Reading an Antibody Interface Through Its Substitutions: A DUF1653 Domain as Target

The site considered here poses a mixed chemical problem. Acidic and basic side chains lie close together on strands and a loop, and beside them a helix offers greasy side chains flanked by an arginine. A binder must therefore answer charge with opposite charge, satisfy polar groups, and still bury enough apolar surface. The target is a DUF1653 domain-containing protein from Eubacteriales, and the binder is an antibody Fv, made of one heavy-chain and one light-chain variable domain. The structures, like every gain, loss or tie reported below, are computational estimates, not measurements, and whether any of these designs really binds is unknown.

Target sequence: MRNGVYAVYKGKEYEAGRSVESNVIVLRSYNPNDVSKGFSLYKGIVYVKRVQRSELEEVYRISTFADYKGIKLRAMKEDRGKILLVGIVGDYRIFESLGMKMVDKGVYEKWVDKSDVTAIYEEKEPL

Starting design: VH: QVQLVQSGAEVKKPGSSVKVSCKASGYTFTGYYINWVRQAPGQGLEWMGRVRPASGNTDYAEKFKKRVTITADKSTSTAYMELSSLRSEDTAVYYCARQGPNTYAFDYWGQGTLVTVSS VL: EIVLTQSPDFQSVTPKEKVTITCSANSAIYNVYWYQQKPDQSPKLWVHGLNLLESGVPSRFSGSGSGTDFTLTINSLEAEDAATYYCHHGNHRTSTFGGGTKVEIK

This is the structural model for those sequences.
Amino acid sequence: MRNGVYAVYKGKEYEAGRSVESNVIVLRSYNPNDVSKGFSLYKGIVYVKRVQRSELEEVYRISTFADYKGIKLRAMKEDRGKILLVGIVGDYRIFESLGMKMVDKGVYEKWVDKSDVTAIYEEKEPL
Amino acid sequence: QVQLVQSGAEVKKPGSSVKVSCKASGYTFTGYYINWVRQAPGQGLEWMGRVRPASGNTDYAEKFKKRVTITADKSTSTAYMELSSLRSEDTAVYYCARQGPNTYAFDYWGQGTLVTVSS
Amino acid sequence: EIVLTQSPDFQSVTPKEKVTITCSANSAIYNVYWYQQKPDQSPKLWVHGLNLLESGVPSRFSGSGSGTDFTLTINSLEAEDAATYYCHHGNHRTSTFGGGTKVEIK
């Protein structure tokens, strides 16, 4: 379930993060073969490459949503047939009517059965 | 204060196109959908489609899918609806309406734009 | 594809009487939204999903229903309630409206 920033570099999509440096984007890969493309292993976990925005074909945010009981919510995680739904913006009375729990100021969550979700879909926002 | 301000009334000939604008203010434009709904004289509300300004993603009603184009300009906080191949039955008031990120309800509506198609 | 059928198309009702407006879906849905529209005005959101009233809507209004049958009720009609009422369903791909119910003061 995808929620985050992605970039297309030389025809391939990678996870992406911004550096504190202007115009520097950090690409992340879990494919060791990307070492041949200039990625370096970081802390033994992930292959990274620092690039300029101008080197990227696209940069975008992916957000995953679910329709739960007719209400649109962020879908953050899936685990063993359940989906973590999150509500941040909207009428809190709606979140409470769905049985969601406030976990931070203005942030509501609920784990639900995947079978109770009528749709799961991504939205792509160009950056 | 949330506002959606639409362009003025238009008179069009059959076969032409119309492009209606909807300028948003008082909220973060990229956080909300803009929907387009029309209402022919004495008739009900008819959903045409929507755009997510943040992404440019659209959904169109099947009836309008081949003739409507809905767009958004983030730099001016303005959405547009263009309807091509106009016919007399396209004479209607065209509304833009805001939809929140967690709902399918339309909480704020523009004032409407009358488009008259006559020969 | 969800189709909403409103009934009746039109009601003329004596002040202080109860008004009931129905909205029937062709298959089960979780909720509808309700809008009020007065002549020459834009529609106004009146009832949120899950039958929650919009801010400023008088408590004489209530929404109810589930599955395929939904109602908007005005328990004691006031002159200012004369309007056309629309039900609305939306999902991640489409939106649709009922045909509307015009309510007038007798």

Residues are numbered sequentially along each chain. In the starting model, the heavy chain faces the charged strands. Its Arg52 forms a salt bridge with target Glu123, Tyr33 hydrogen-bonds to target Lys72 and Glu123, and Tyr104 hydrogen-bonds to target Asp67 and Tyr121. The light chain covers the helix with Leu50 and Leu52, while its His92 reaches target Asp67. Each variant below is built on the current lead, which at first is this starting design.

1. The first variant carries light-chain Leu52→Ser. The binder is likely much looser than the current lead, which stays as it is. Leu52 sits in CDR-L2, where it packs against target Arg93 and Ile94. The model gives no reliable placement for Ser52, so the old contacts are the only guide. Serine is smaller and more polar than leucine, and probably cannot replace the apolar surface that Leu52 lays over Ile94.

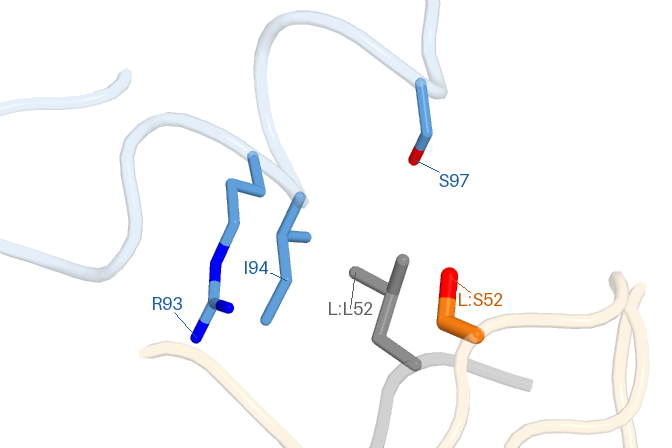
Light-chain Leu52→Ser near target Arg93, Ile94 and Ser97, with the old side chain in gray, the new one in orange and the target's residues in blue. Here and below, any dashes link polar atoms that lie close in one sampled model; the description keeps to bonds found in a majority of the models.

2. The next variant joins light-chain Leu52→Ala + light-chain His92→Pro. Set against the current lead, the predicted advantage in binding goes plainly to the lead, which is kept. Alanine is apolar like leucine but much smaller, so it offers less to Arg93 and Ile94 of the target. His92, in CDR-L3, hydrogen-bonds to target Asp67 through both its backbone and its side chain, and also packs on target Ala119 and Tyr121. Proline has no polar side chain with which to renew the side-chain bond. Either loss could explain the result, and the pair does not separate them; neither new residue is placed with confidence.

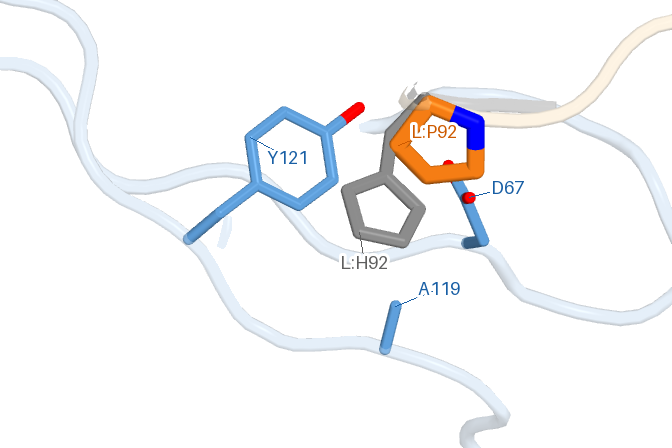
Light-chain His92→Pro, laid onto the earlier design's pose, with target Asp67, Ala119 and Tyr121.

3. Here the substitution is heavy-chain Ala54→Glu. Per the model, it probably impairs recognition of the target, by a plain margin, and the current lead is unchanged. Ala54 lies in CDR-H2 and packs on target Glu125. Glu54 has no dependable modelled position, but the chemistry suggests a reason: a negative side chain is introduced where the nearest target partner is also negative, and repulsion is likely. The small, neutral alanine avoids that conflict.

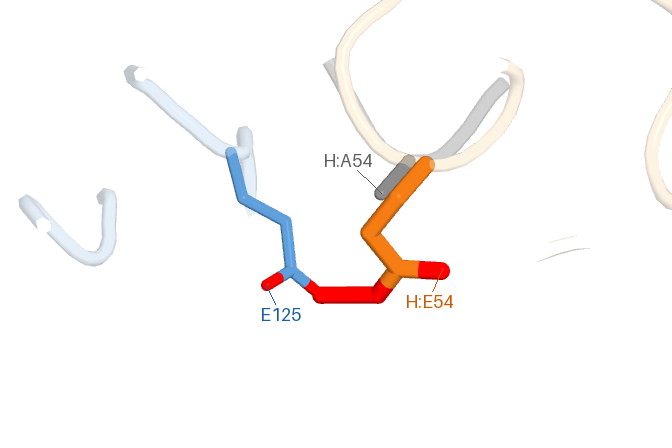
Heavy-chain Ala54→Glu beside target Glu125.

4. This variant combines light-chain His48→Phe + light-chain Leu50→Ser. Given these substitutions, it is expected to fall plainly short of the current lead in binding the target, and the lead stands. His48 is a framework residue that makes only slight contact with target Asp91, Arg93 and Ile94. Leu50, in CDR-L2, packs on target Leu98. Neither replacement is confidently placed. Exchanging an apolar side chain for a small polar one opposite Leu98 is a plausible source of the loss, but a contribution from Phe48 cannot be excluded.

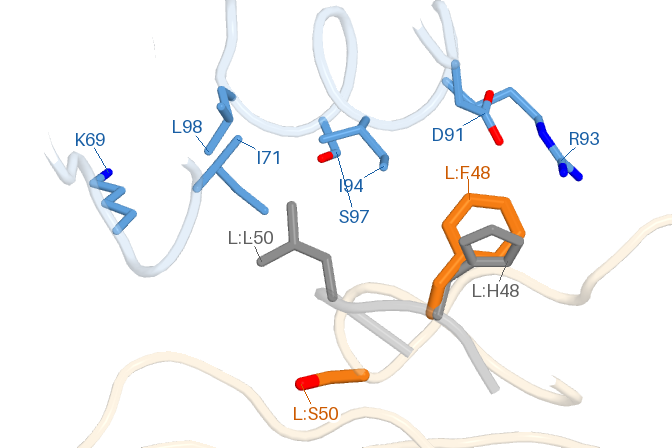
Light-chain Leu50→Ser and His48→Phe, with target Lys69, Ile71, Asp91, Arg93, Ile94, Ser97 and Leu98.

5. Heavy-chain Tyr104→Phe + light-chain Leu53→Phe come together in this variant. It should bind the target less tightly than the current lead, a clear predicted deficit, so the lead is retained. Tyr104, in CDR-H3, hydrogen-bonds to target Asp67 and Tyr121 and packs on target Asp67 and Lys72. Phenylalanine keeps the aromatic ring but lacks the hydroxyl, so those hydrogen bonds are probably lost. Leu53, in CDR-L2, contributes a hydrogen bond from its backbone to target Arg93, and the effect of a larger side chain there is unclear. The model is not confident about either new residue, and the pair leaves their shares unresolved.

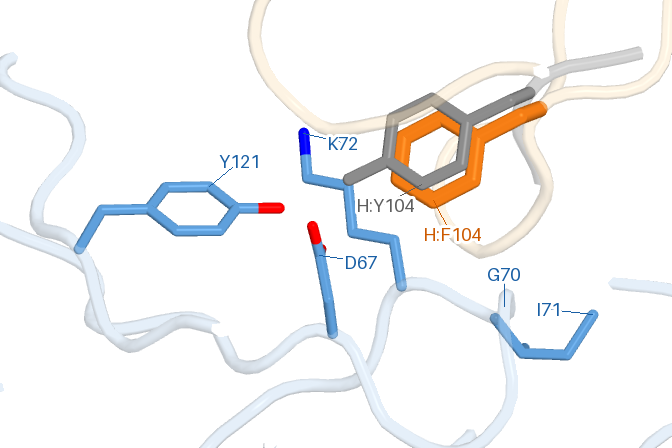
Heavy-chain Tyr104→Phe with target Asp67, Gly70, Ile71, Lys72 and Tyr121.

6. Light-chain Leu52→Pro returns to a position already seen. In the model this substitution greatly weakens binding to the target, and the current lead remains. Leu52 still packs on target Arg93 and Ile94 in the lead, whereas Pro52 has no trustworthy placement. Proline is largely apolar, so polarity alone cannot account for the failures here. Serine, alanine and proline are all smaller than leucine, and a loss of apolar reach would fit all three.

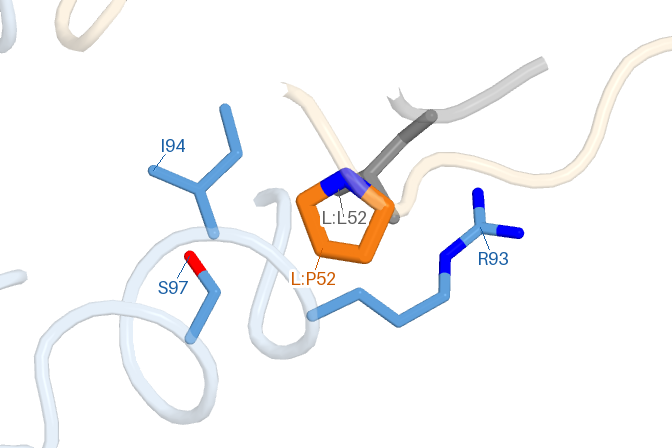
Light-chain Leu52→Pro near target Arg93, Ile94 and Ser97.

7. The substitutions are now heavy-chain Pro101→Thr + light-chain Leu50→Phe. The binder is likely tighter than the current lead, by a plain margin, and this variant becomes the new lead. In CDR-H3, Pro101 packs on target Val89, while Thr101 uses its side chain to hydrogen-bond to the backbone of Val89. In CDR-L2, Leu50 packs only on target Leu98, while Phe50 spreads over Ile71, Ile94, Ser97 and Leu98. Larger apolar coverage and a new polar contact both plausibly help, though the pair does not show how much each contributes.

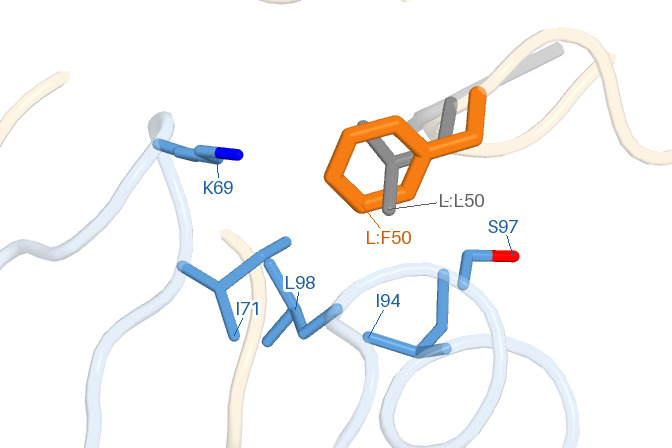
Light-chain Leu50→Phe with target Lys69, Ile71, Ile94, Ser97 and Leu98.

8. Heavy-chain Tyr104→Thr + light-chain Leu53→Val are made on this new lead. In the comparison of predicted binding, the advantage is plainly to the current lead, which is carried forward. The binder settles in a different pose, so the contacts cannot be compared one for one. Tyr104 no longer meets target Asp67, Lys72 and Tyr121; Thr104 instead hydrogen-bonds to target Asp104, through backbone and side chain, and packs on it. Val53 makes no steady contact, where Leu53 had its backbone hydrogen bond to target Arg93. Threonine has a hydroxyl but no aromatic ring, and may be too small to hold the original arrangement.

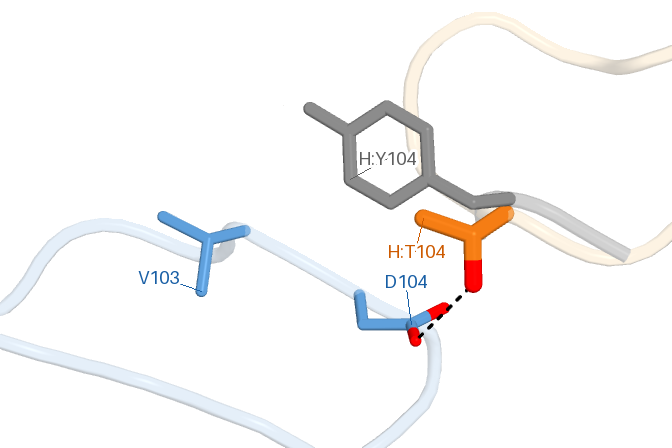
Heavy-chain Tyr104→Thr with target Val103 and Asp104, the old binder being laid onto the new pose.

9. Light-chain His92→Met is tested alone. Per the model, it probably impairs recognition of the target severely, and the current lead is kept. His92 hydrogen-bonds to target Asp67 through backbone and side chain, and packs on Ala119 and Tyr121. The model does not settle on a position for Met92. Methionine has bulk, but neither histidine's polar ring nor its ability to bond with an acidic partner, and that is the likely weakness.

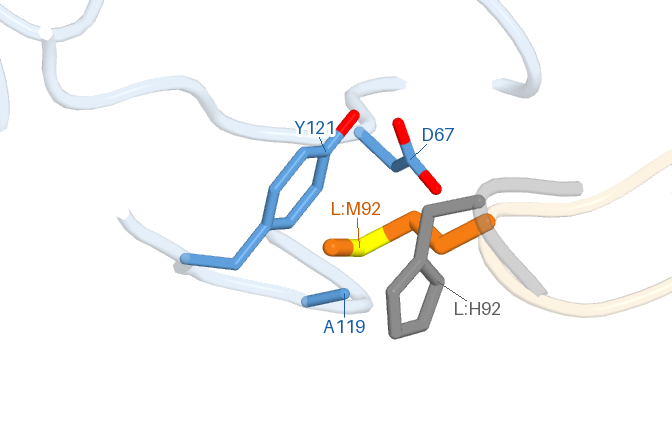
Light-chain His92→Met, laid onto the earlier design's pose, with target Asp67, Ala119 and Tyr121.

10. Light-chain His92→Gln asks a sharper question at the same position. Given this substitution, the variant is expected to fall far short of the current lead in binding the target, so the lead does not change. Glutamine is polar and can hydrogen-bond, yet its placement opposite target Asp67, Ala119 and Tyr121 is again uncertain. Hydrogen-bonding capacity alone therefore seems insufficient. Proline, methionine and glutamine all lack histidine's aromatic ring, which may be needed along with its polarity.

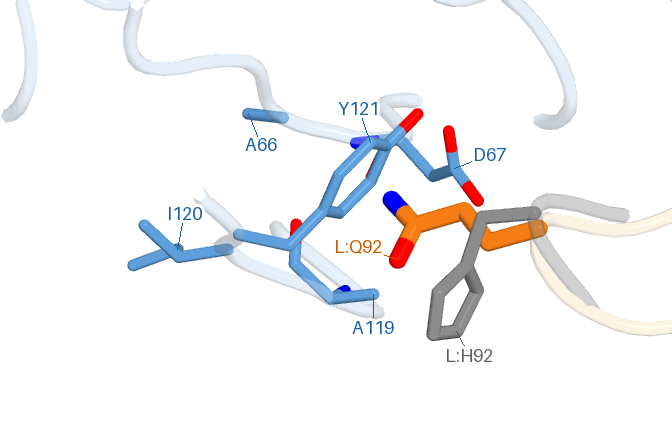
Light-chain His92→Gln, laid onto the earlier design's pose, with target Ala66, Asp67, Ala119, Ile120 and Tyr121.

11. The single substitution here is light-chain Tyr30→Phe. The variant should bind the target more tightly than the current lead, a plain predicted gain, and it becomes the lead. Tyr30, in CDR-L1, packs on target Lys69 without any hydrogen bond from its hydroxyl. Phe30 covers both Lys69 and Gly70. The change removes only that hydroxyl, so a likely reason is that a less polar ring is easier to bury here.

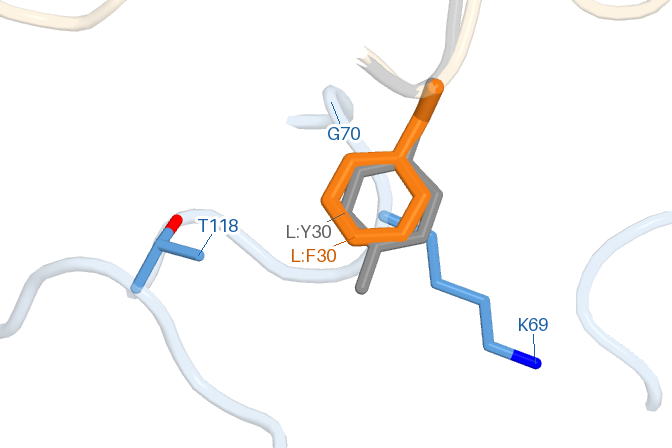
Light-chain Tyr30→Phe with target Lys69, Gly70 and Thr118.

12. Heavy-chain Ser55→Gly + light-chain Asn91→Asp follow. In the model they strengthen binding to the target, again by a plain margin, and both are carried forward in the new lead. The direct contacts change little. Ser55, in CDR-H2, only grazes target Lys124 and Pro126, and Gly55 also brushes Glu125; residue 91, in CDR-L3, stays in slight contact with target Asp67. Nearby, the side chain of heavy-chain Arg52 gains a hydrogen bond to the backbone of target Lys124, while heavy-chain Tyr33 loses its bond to target Lys72. This exchange does not clearly explain the gain, nor does it show which substitution matters.

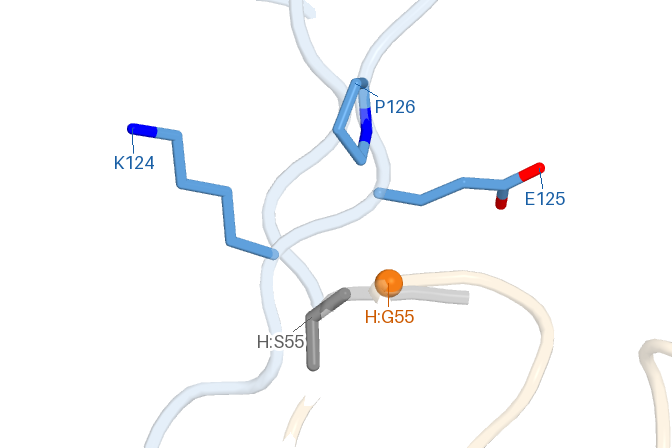
Heavy-chain Ser55→Gly with target Lys124, Glu125 and Pro126.

13. Heavy-chain Tyr33→Arg + heavy-chain Thr103→Lys place two basic residues in the binder. The result is likely looser than the current lead, by a plain margin, and the lead holds. In CDR-H1, Tyr33 hydrogen-bonds to target Glu123; Arg33 forms a salt bridge with it, but also brings positive charge close to target Lys72. In CDR-H3, Thr103 packs on target Ile94, while Lys103 has only slight contact with Ile71 and Asp91. Two light-chain hydrogen bonds also vanish, from the Asn31 side chain to the backbone of Lys69 and from the Leu53 backbone to Arg93. Repulsion from Lys72 may offset the new salt bridge, though the pair hides each share.

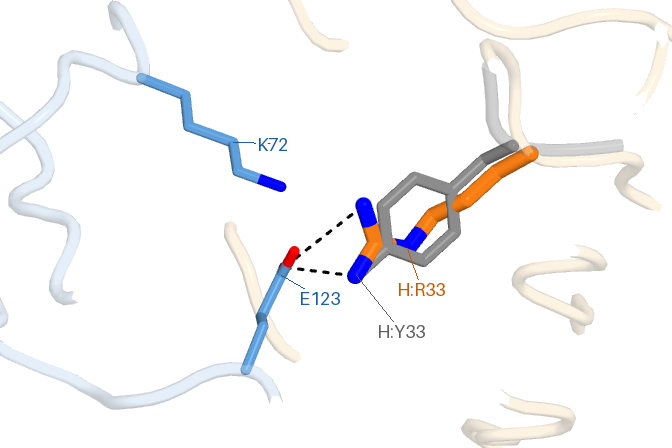
Heavy-chain Tyr33→Arg with target Lys72 and Glu123.

14. Next come heavy-chain Gly55→Asp + light-chain Asn51→Gly. Measured against the current lead, predicted binding is about a tie, and the lead is left in place. Asp55 packs on target Pro126, where Gly55 makes only passing contact, and heavy-chain Tyr33 now packs on target Glu123. In exchange, Arg52 loses its hydrogen bond to the backbone of Lys124, and light-chain Phe50 no longer packs on Ile94. Residue 51, in CDR-L2, has no steady contact before or after. Gains and losses plausibly balance.

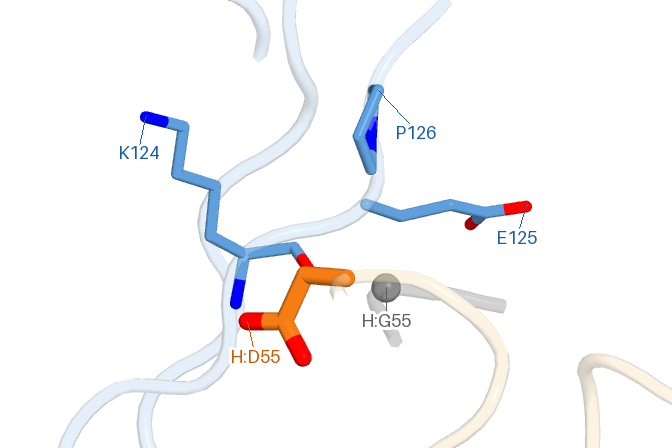
Heavy-chain Gly55→Asp, from the variant with light-chain Asn51→Gly, beside target Lys124, Glu125 and Pro126.

15. Heavy-chain Tyr32→His + heavy-chain Gly55→Asp pair the same CDR-H2 change with a different partner. Per the model, they probably leave recognition of the target about intact, and the current lead is not replaced. Residue 32, in CDR-H1, touches nothing steadily as tyrosine or histidine. Asp55 again packs on target Pro126, and Arg52 again loses its bond to the backbone of Lys124. One contact seems to be traded for another of similar worth.

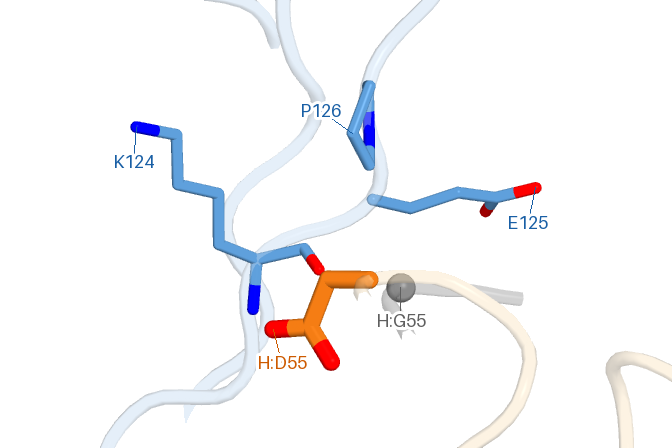
Heavy-chain Gly55→Asp, from the variant with heavy-chain Tyr32→His, beside target Lys124, Glu125 and Pro126.

16. The last variant has light-chain Phe30→Gln + light-chain Leu52→Trp. Given these substitutions, it is expected to fall far short of the current lead in binding the target, and the lead stays. Gln30 still packs on target Lys69 and Gly70, but without an aromatic ring. Trp52 packs on Arg93 and Ile94 and adds Ser97. Around it, however, Phe50 loses its packing on Ile94 and Ser97, and Leu53 loses its backbone hydrogen bond to Arg93. The bulk of tryptophan may disturb its neighbors, although the pair does not isolate that effect.

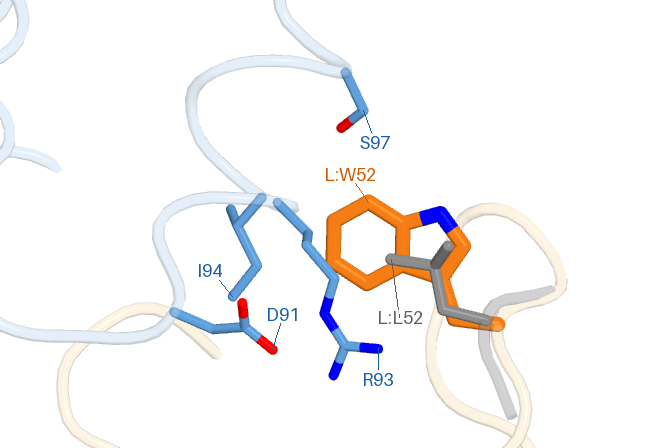
Light-chain Leu52→Trp with target Asp91, Arg93, Ile94 and Ser97.

The overall best is thus the variant from paragraph 12. It differs from the start by heavy-chain Pro101→Thr and Ser55→Gly and by light-chain Leu50→Phe, Tyr30→Phe and Asn91→Asp. It is predicted to bind far better than the starting design, with moderate confidence in its modelled interface.

Final design: VH: QVQLVQSGAEVKKPGSSVKVSCKASGYTFTGYYINWVRQAPGQGLEWMGRVRPAGGNTDYAEKFKKRVTITADKSTSTAYMELSSLRSEDTAVYYCARQGTNTYAFDYWGQGTLVTVSS VL: EIVLTQSPDFQSVTPKEKVTITCSANSAIFNVYWYQQKPDQSPKLWVHGFNLLESGVPSRFSGSGSGTDFTLTINSLEAEDAATYYCHHGDHRTSTFGGGTKVEIK

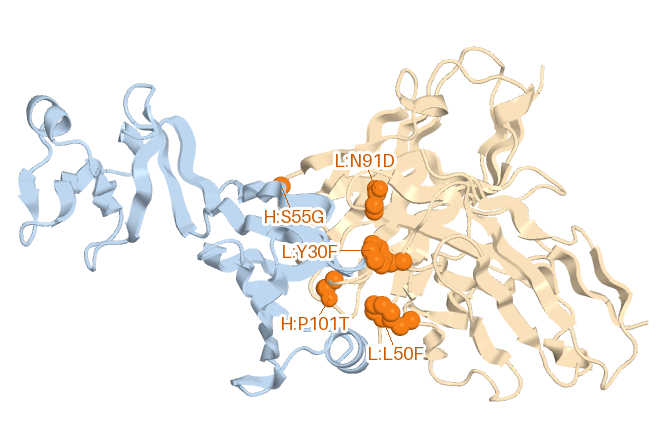
The whole final complex, with the target in pale blue, the binder in pale orange and the side chains that differ from the start as orange spheres.

What does this target want from a binder? Against the helix, the predictions favor apolar side chains of the right size. Light-chain position 52 wants leucine: serine and proline alone fail badly, while alanine and tryptophan fail in company. Position 50 appears to favor a broad aromatic such as phenylalanine over leucine, and serine looks poor, though each was tested only in a pair. At light-chain position 30, phenylalanine is favored over tyrosine on firmer evidence, since that substitution stands alone.

Around the charged strands, matching matters more than bulk. Light-chain His92, facing target Asp67, is best left alone, because methionine and glutamine each fail badly by themselves. Heavy-chain Tyr104 likewise seems to need both ring and hydroxyl, although both of its replacements came with a change at Leu53. Heavy-chain Arg52 keeps its salt bridge with Glu123 in the final model and deserves preserving, though it was never varied. Position 54 should stay small and neutral, away from the negative charge of Glu125, and added positive charge near Lys72 looks risky. Position 55 appears tolerant, with glycine and aspartate about equal in the pairs tried. At heavy-chain position 101, a threonine that can reach the backbone of Val89 is a reasonable choice, but its own share of the gain remains unproven.